# A nanobody interface on an Alicyclobacillus helix-turn-helix protein

## The binding site

A surface that mixes hydrocarbon with polar groups poses a double problem: a binder must cover the nonpolar patches while replacing the hydrogen bonds that the polar groups would otherwise make with water. The target here, a helix-turn-helix domain-containing protein from Alicyclobacillus, presents such a surface, with leucines and aromatic rings lying beside glutamines and asparagines. The binder is a nanobody. All structures and outcomes described here are computed, and none has been tested by experiment.

Target sequence: MYTNMLSVHEVAKILRLPVVTVYELVRKNCLPANRLDQRILISKYDLSVWLQGQNNGQYTGVLPQAPRRFAK

Starting nanobody: QVQLVEYGGGSVQAGGYLRLSCVASGSLSSLLLPGWYRQAPGKERELVASIDILDGTKYADSVKGRFTISRDNAKNTVYLQMNSLKPEDTAVYYCAARRNVFSPNPYWGQGTQVTVSS

A model of the two together, with the target as the first chain:
């Protein structure tokens, strides 16, 4: 469905990345995309799955530093 | 610079419920992958739930069907509804989010204790 598809520029805005970086993610097969009518389109579903995959593992094992109240 | 503050922790008996809130200083819509994490004593921190800017959600297997993440961008708040609580859910719960997908340094709250007694 067209309403479930995003252009590269729309994806770049959502991810807060340069447009060229999104093209590189597609070119390297890191972000799934479809080519339709000479355009690159990314499904909202695939983008959501990709985003949630970026969350895995980066926060495990390390807690945030507590605000420093006294020097030690 | 963004601050996240958790509310709603406390003590409850098994089978009970709690609702956690995470209020962001500034615009919640400017943050990616806001989510809830927890750490029990002697265990590694684990993802509990996250919600992305497209409203996609991810849950730890241990909480699926019992916990629900949601957000209200107008109030700059992310919620975790915790139902059918079990003693195994006892932990410090943290809110976290980041400004972009590749940032190694997420914003974290200070945590709120949830204790579930049998």
């Amino acid at each position: 469905m067209y309403t479930n598809m995003l252009s590269v520029h729309e994806v770049a805005k959502i991810l807060r990345l340069p447009v060229v970086t999104v093209y590189e993610l597609v070119r390297k097969n890191c972000l799934p995309a479809n080519r339709l009518d000479q355009r690159i389109l990314i499904s909202k579903y695939d983008l959501s799955v990709w985003l949630q995959g970026q969350n895995n593992g980066q926060y495990t094992g390390v807690l945030p530093q507590a605000p420093r109240r006294f020097a030690k | 610079q963004v601050q996240l503050v958790e509310y709603g922790g406390g003590s409850v008996q098994a089978g009970g419920y709690l609702r956690l809130s995470c209020v962001a200083s500034g615009s919640l819509s400017s943050l990616l992958l806001p989510g809830w994490y927890r750490q029990a004593p002697g265990k590694e921190r684990e993802l509990v739930a996250s919600i992305d800017i497209l409203d996609g959600t991810k849950y730890a297997d241990s909480v699926k069907g019992r916990f629900t993440i949601s957000r209200d961008n107008a109030k700059n708040t992310v919620y975790l509804q915790m139902n059918s609580l079990k003693p195994e859910d006892t932990a410090v719960y943290y809110c976290a989010a980041r400004r972009n997908v590749f940032s190694p340094n997420p914003y974290w709250g200070q945590g709120t204790q949830v204790t579930v007694s049998s």

Residues are numbered sequentially along each chain, without an antibody numbering scheme. In the starting model, the binder's CDR1 loop reaches target R16, CDR2 lies along the helix carrying target S48 and Q52, and CDR3 rests on target L17 and W50. Every mutation is in the binder, and each candidate is compared with its parent, the best design up to that point.

## The loops around target R16 and L17

The first candidate combines L to K at position 31 with T to S at position 57, and its predicted binding is far weaker. In the parent, binder L31 only grazes target R16, as binder T57 does target Q52. The candidate has no reliable binding geometry. A lysine near R16 could be repelled, but such marginal contacts do little to explain so large a loss.

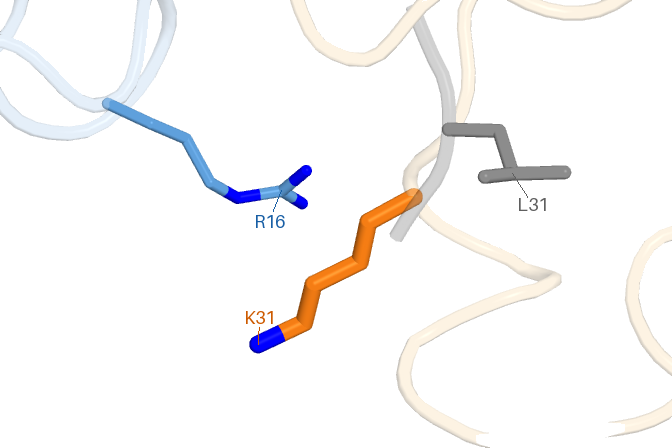
L to K at position 31 near target R16, with the variant laid onto the parent's pose, the old side chain gray, the new one orange and target residues blue. Each close-up shows one of several predicted models, with close polar atoms joined by dashes; the text goes by what most predictions agree on, which may be fewer bonds.

D to T at position 52, together with V to I at position 101, is disfavored by the calculation. The parent's D52 hydrogen-bonds to target S48 and Q52, while its V101 sits against target L17 and W50. No dependable pose emerges. Threonine may be a poor substitute for the carboxylate, or isoleucine may crowd the nonpolar patch.

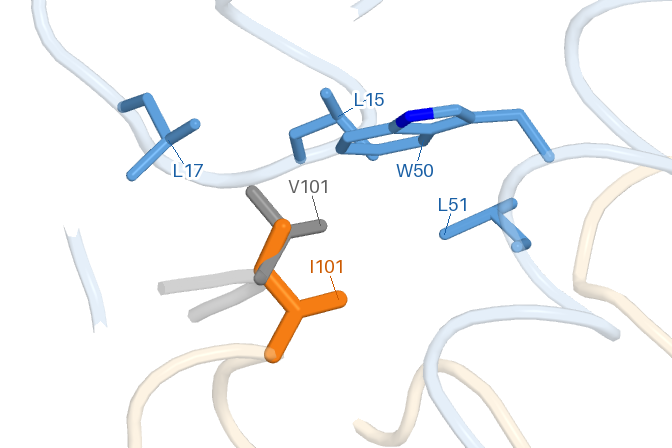
V to I at position 101, with target L15, L17, W50 and L51.

With S to R at position 30, L to I at position 32 and R to Y at position 99, predicted binding is essentially unchanged. The pose moves, yet binder position 30 keeps its backbone hydrogen bond to target R16, even with like charges now adjacent. A bond made by the main chain can survive a change of side chain. Binder positions 32 and 99 remain peripheral, and the parent is kept.

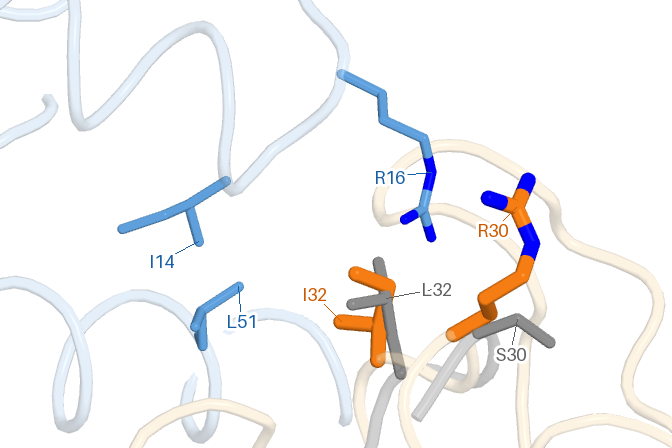
S to R at position 30 and L to I at position 32 near target I14, R16 and L51, with the old binder laid onto the new pose.

## CDR3 and the margins of the site

R to T at position 99 and P to R at position 106 are together predicted to stabilize the complex. Binder R99 had brushed target R16, whereas T99 makes no lasting contact at this stage. In a shifted pose, binder R106 hydrogen-bonds to target N55, including its backbone, where proline had offered nothing. Either the new donor or the removal of a positive charge near R16 could help. This candidate becomes the parent.

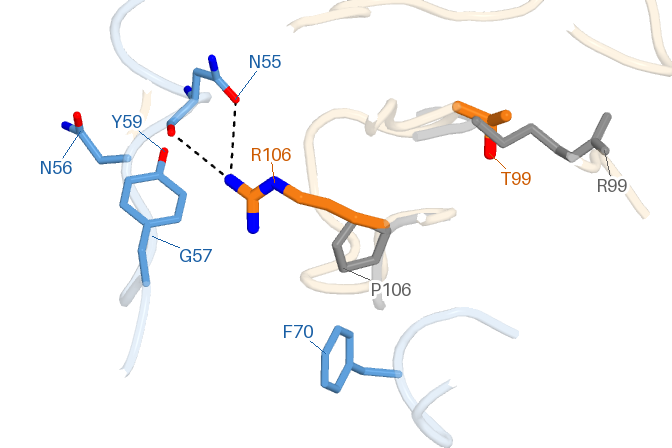
P to R at position 106 and R to T at position 99, with target N55, N56 and Y59.

A candidate carrying S to D at position 30 and T to N at position 57 is expected to be a much weaker binder. Aspartate might seem a natural partner for target R16, but the parent's bond from position 30 uses the backbone, and the candidate cannot be placed with confidence. Both large losses so far alter binder T57, which may matter to the shape of CDR2 despite its slight contact with target Q52.

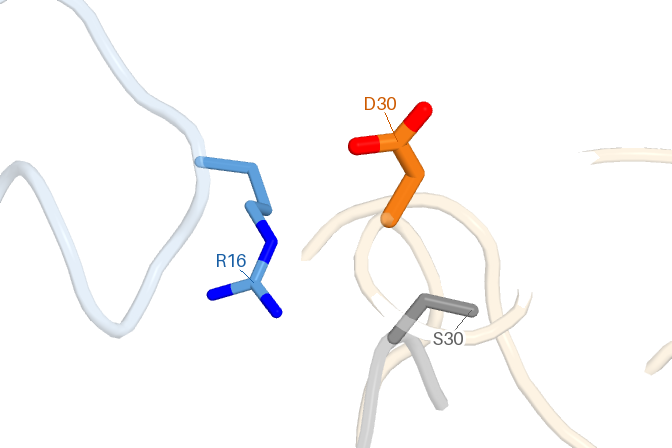
S to D at position 30, beside target R16.

The combination of R to T at position 98, F to I at position 102 and S to T at position 103 is superior by the score. Binder position 98 gives up its hydrogen bond to the backbone of target Q54, and position 103 stays clear of the target. Binder F102 had lain against target L17, T21 and L25, while I102 keeps L17 and reaches P64.

As the pose adjusts, binder V101 trades target L17 for Q54, and the binder's framework L47 meets target N55. The smaller side chains may let CDR3 seat differently. All three mutations are carried forward.

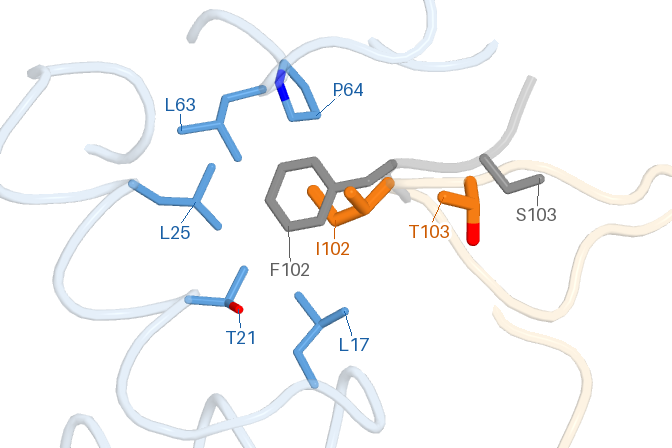
F to I at position 102 and S to T at position 103, with target L17, T21, L25 and P64.

## CDR2 and CDR3 around the target helix

K to Y at position 58, N to E at position 100 and P to S at position 104 leave the predicted stability about where it was. Binder Y58 rests on target Q52 as the lysine did, but loses the hydrogen bond to target N56. Binder E100 makes no persistent contact, and S104 skims target G61. The pose shifts and binder V101 regains target L17, so gains and losses may cancel. The parent stands.

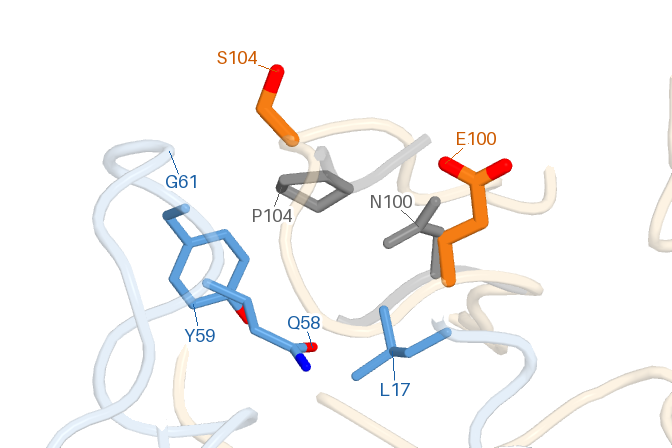
P to S at position 104 and N to E at position 100, with target L17, Y59 and G61.

Pairing K to H at position 58 with P to T at position 104 is predicted to destabilize the complex severely. The parent's K58 contacts target Q52 and N56, its P104 has no steady partner, and the candidate yields no credible pose. Both positions have just tolerated other residues, so the contacts leave this result unexplained.

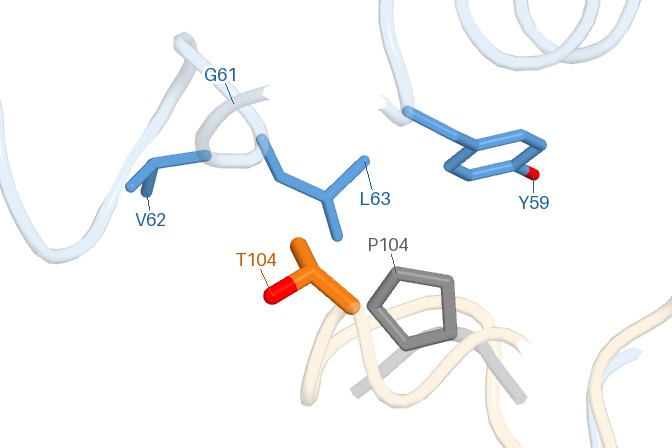
P to T at position 104, with target Y59, G61, V62 and L63.

For L to N at position 54, G to R at position 56 and V to T at position 101, predicted binding is much weaker. In the parent, binder L54 covers target L47 and S48, the backbone of G56 bonds to target Q52, and V101 lies on target W50 and Q54. The candidate has no well-defined pose. Putting polar groups into nonpolar contacts probably costs desolvation, and arginine may not fit where glycine approaches the helix.

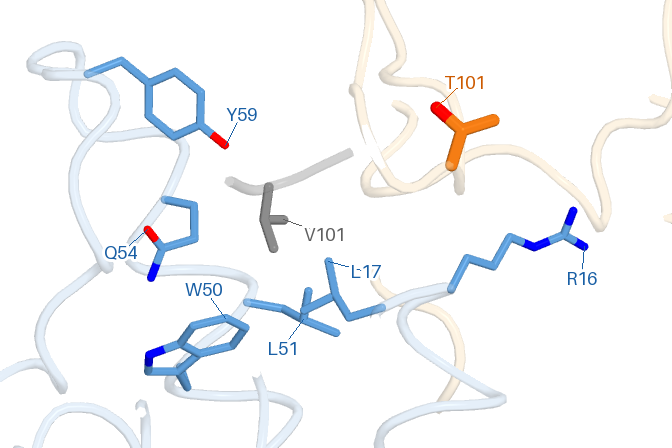
V to T at position 101 near target L17, W50 and Q54, with the variant laid onto the parent's pose.

The calculation strongly disfavors L to R at position 33 combined with D to L at position 52. The parent's L33 nestles against target L51, Q52 and N55, and its D52 bonds to target S48 and Q52. The mutations put a charge at the packing position and hydrocarbon at the hydrogen-bonding one. Either mismatch could explain why no trustworthy pose is found.

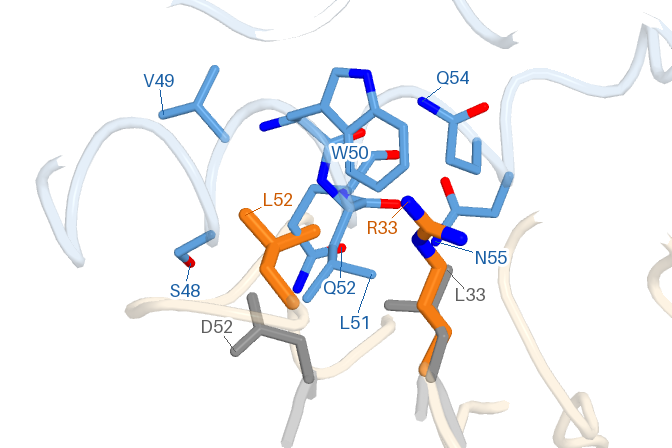
L to R at position 33 and D to L at position 52 near target S48, L51, Q52 and N55, with the variant laid onto the parent's pose.

K to Y at position 58 with N to S at position 100 is about level with the parent by the score. The tyrosine again keeps target Q52 and forfeits the bond to N56, while binder S100 loses a faint contact with target L17. Binder R106 gains a bond to the backbone of target N55, and binder V101 leaves target Q54. The N56 bond appears dispensable, though neither mutation is retained here.

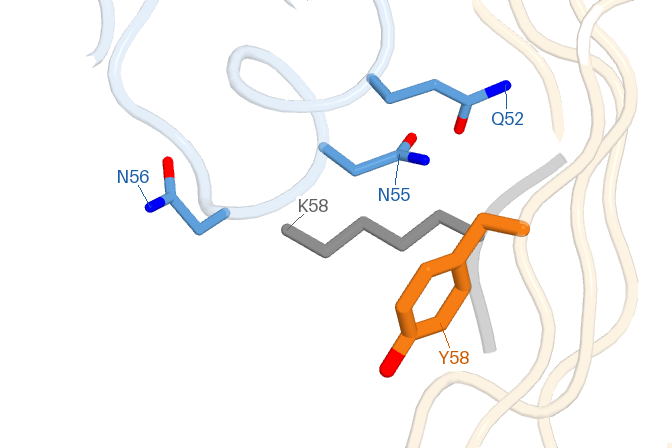
K to Y at position 58, with target Q52, N55 and N56.

## CDR3 between target L17 and Q54

P to T at position 34, K to Y at position 58 and I to L at position 102 give a candidate expected to be a stronger binder. Binder position 34 has no stable target contact before or after, and Y58 now only brushes target Q52. Binder L102 keeps target L17 and exchanges P64 for L63, while V101 loses target Q54.

Since Y58 has appeared in candidates with no net change, the gain may come from the shape of leucine or from replacing the rigid proline, although neither is tested alone. This is the new parent.

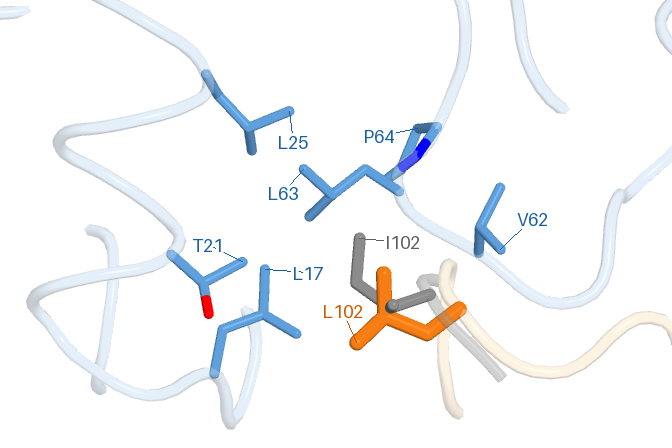
I to L at position 102, with target L17, L63 and P64.

Predicted binding is stronger with T to K at position 98 and N to H at position 100. Binder K98 lies along target Q54, which the threonine did not reach, whereas H100 has no steady partner. Elsewhere, binder Y58 settles on target Q52, V101 on Q54 and L102 on W50. The long lysine side chain may help close the interface around Q54, but an indirect effect of histidine is possible. Both mutations pass into the parent.

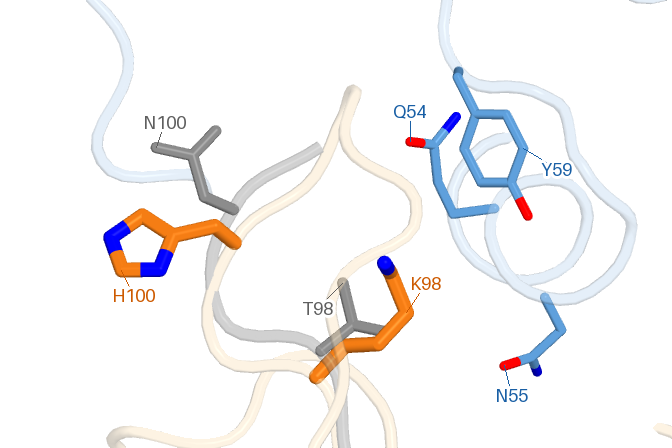
T to K at position 98 and N to H at position 100, with target Q54, N55 and Y59.

## The helix face from target S48 to N55

S to T at position 50, I to F at position 51 and P to Q at position 104 make a candidate that is far inferior by the score. Binder S50 bonds to target Q52 and N55, but T50 keeps only Q52. Binder position 51 stays marginal, and position 104, which by now rests on target Y59, holds that contact. Binder L47 loses target N55 and binder K98 loses target Q54, suggesting that added bulk in CDR2 disturbs the fit along the helix.

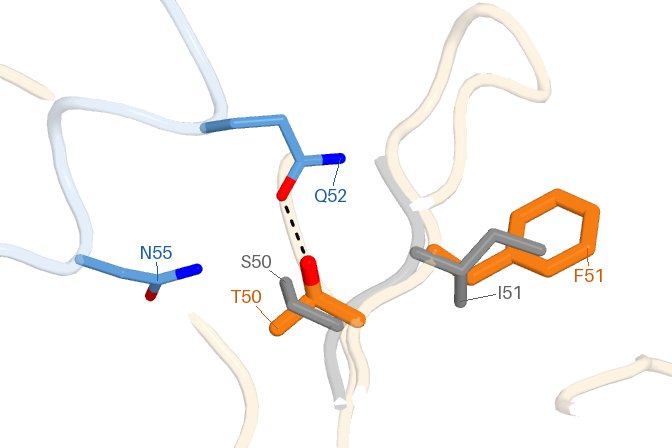
S to T at position 50 and I to F at position 51, with target Q52 and N55.

L to W at position 32 with D to S at position 52 is predicted to destabilize the complex greatly. Where binder L32 touched target L15, the tryptophan bonds to that residue's backbone and also spreads over target L17, W50, L51 and Q54. Binder S52 keeps contact with target L51 but loses the aspartate's bonds to S48 and Q52.

Although binder L54 and R106 gain contacts, T99 loses a backbone bond to target R16, L102 loses one to target Q54, and V101 leaves target L17. The large ring may be competing with CDR3 for the same surface, so its extra contacts need not be a net gain.

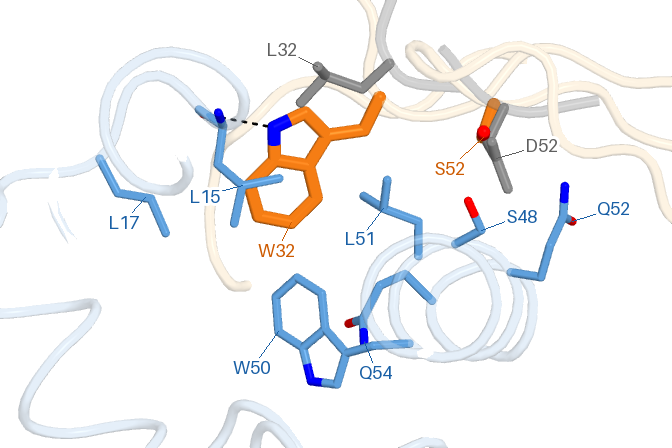
L to W at position 32 and D to S at position 52, with target L15, S48, W50, L51 and Q52.

The candidate with S to T at position 30 and D to Y at position 52 is heavily disfavored by the calculation. No convincing pose remains to replace the parent's bonds from S30 to target R16 and from D52 to target S48 and Q52. A bulky ring in place of a compact carboxylate is the likelier cause, although the threonine cannot be excluded.

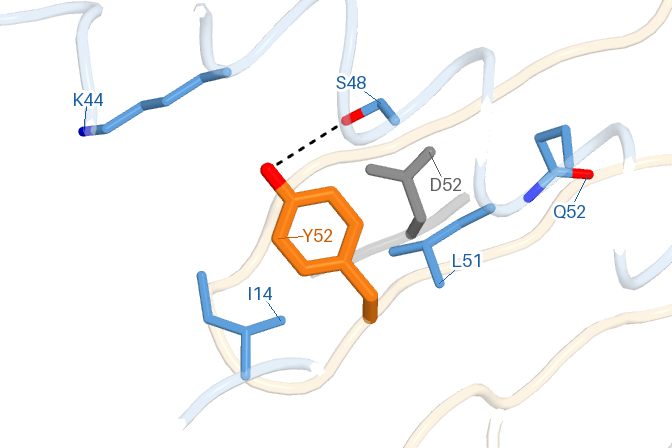
D to Y at position 52, with target K44, S48, L51 and Q52.

With L to M at position 32, L to V at position 33 and D to Y at position 52, predicted binding is far weaker. The parent's L32 meets target L15, and its L33 meets target L51, Q52 and Q54. The candidate's placement is uncertain. Valine may be too short to fill the space of L33, and the bonds made by binder D52 are again at stake.

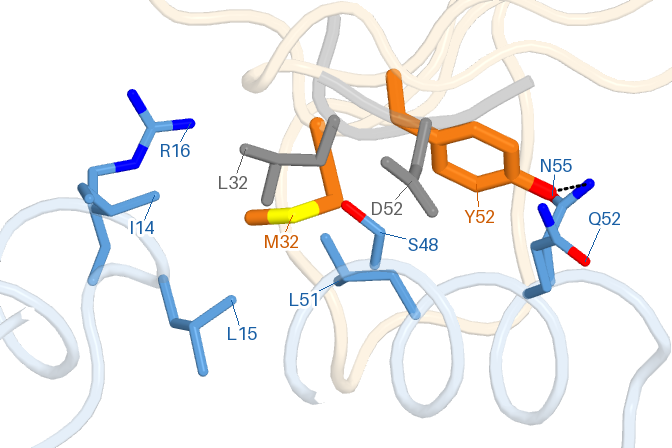
D to Y at position 52 and L to M at position 32, with target L15, S48, L51 and Q52.

K to N at position 98, T to Y at position 103 and P to V at position 104 produce what is expected to be a weaker binder. The shorter binder N98 hardly reaches target Q54, Y103 only skims target Y59 and G61, and V104 rests on Y59 as proline did. Binder R106 gains a bond to the backbone of target Q54, but L102 loses its own, and binder Y58 leaves target Q52. The result is consistent with a looser fit around Q54.

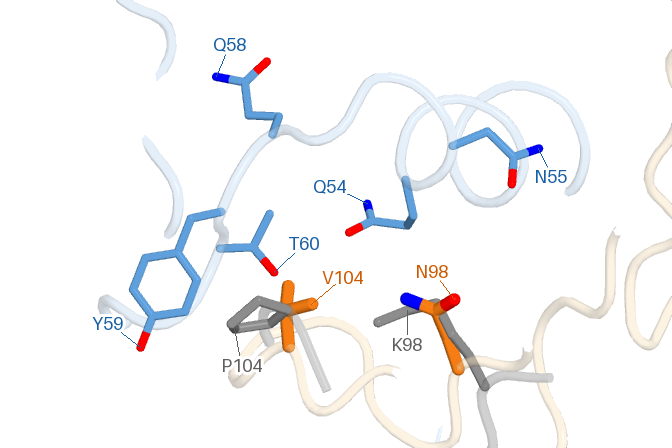
P to V at position 104 and K to N at position 98, with target Q54, N55 and Y59.

## The interface as a whole

The best design is the parent that acquired K98 and H100. It differs from the starting nanobody by T34, Y58, K98, T99, H100, L102, T103 and R106. Its predicted binding is far stronger than that of the start, and its interface is modelled with confidence.

Final nanobody: QVQLVEYGGGSVQAGGYLRLSCVASGSLSSLLLTGWYRQAPGKERELVASIDILDGTYYADSVKGRFTISRDNAKNTVYLQMNSLKPEDTAVYYCAAKTHVLTPNRYWGQGTQVTVSS

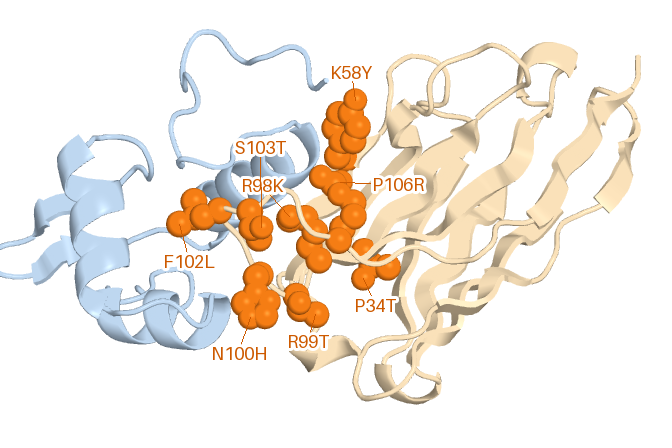
The whole final complex, with the target pale blue, the binder pale orange and the side chains that differ from the start shown as orange spheres.

Along the target helix, the predictions favor compact hydrogen-bonding side chains flanked by leucines. Binder D52 pairs with target S48 and Q52, S50 with Q52 and N55, and the G56 backbone with Q52. Beside them, binder L33 covers target L51, and binder L54 covers target K44, L47 and S48. Every candidate that replaces D52 is predicted to bind more weakly, though each carries other mutations as well.

At target L17 and W50, the favored design uses medium-sized aliphatic residues, binder V101 and L102, with the L102 backbone bonded to target Q54. The long side chain of binder K98 also lies on Q54, and binder P104 rests on target Y59. Target R16 is held through the backbones of binder S30 and T99. Binder R106 has no steady contact in the final model, so its role remains uncertain.

Because mutations are always made in groups, the cautions are inferences. The predictions argue against replacing binder D52, adding bulk at positions 50, 51 and 56, making positions 33, 54 or 101 polar, and altering T57. They also discourage a large ring at position 32, where it may take over surface that CDR3 already covers.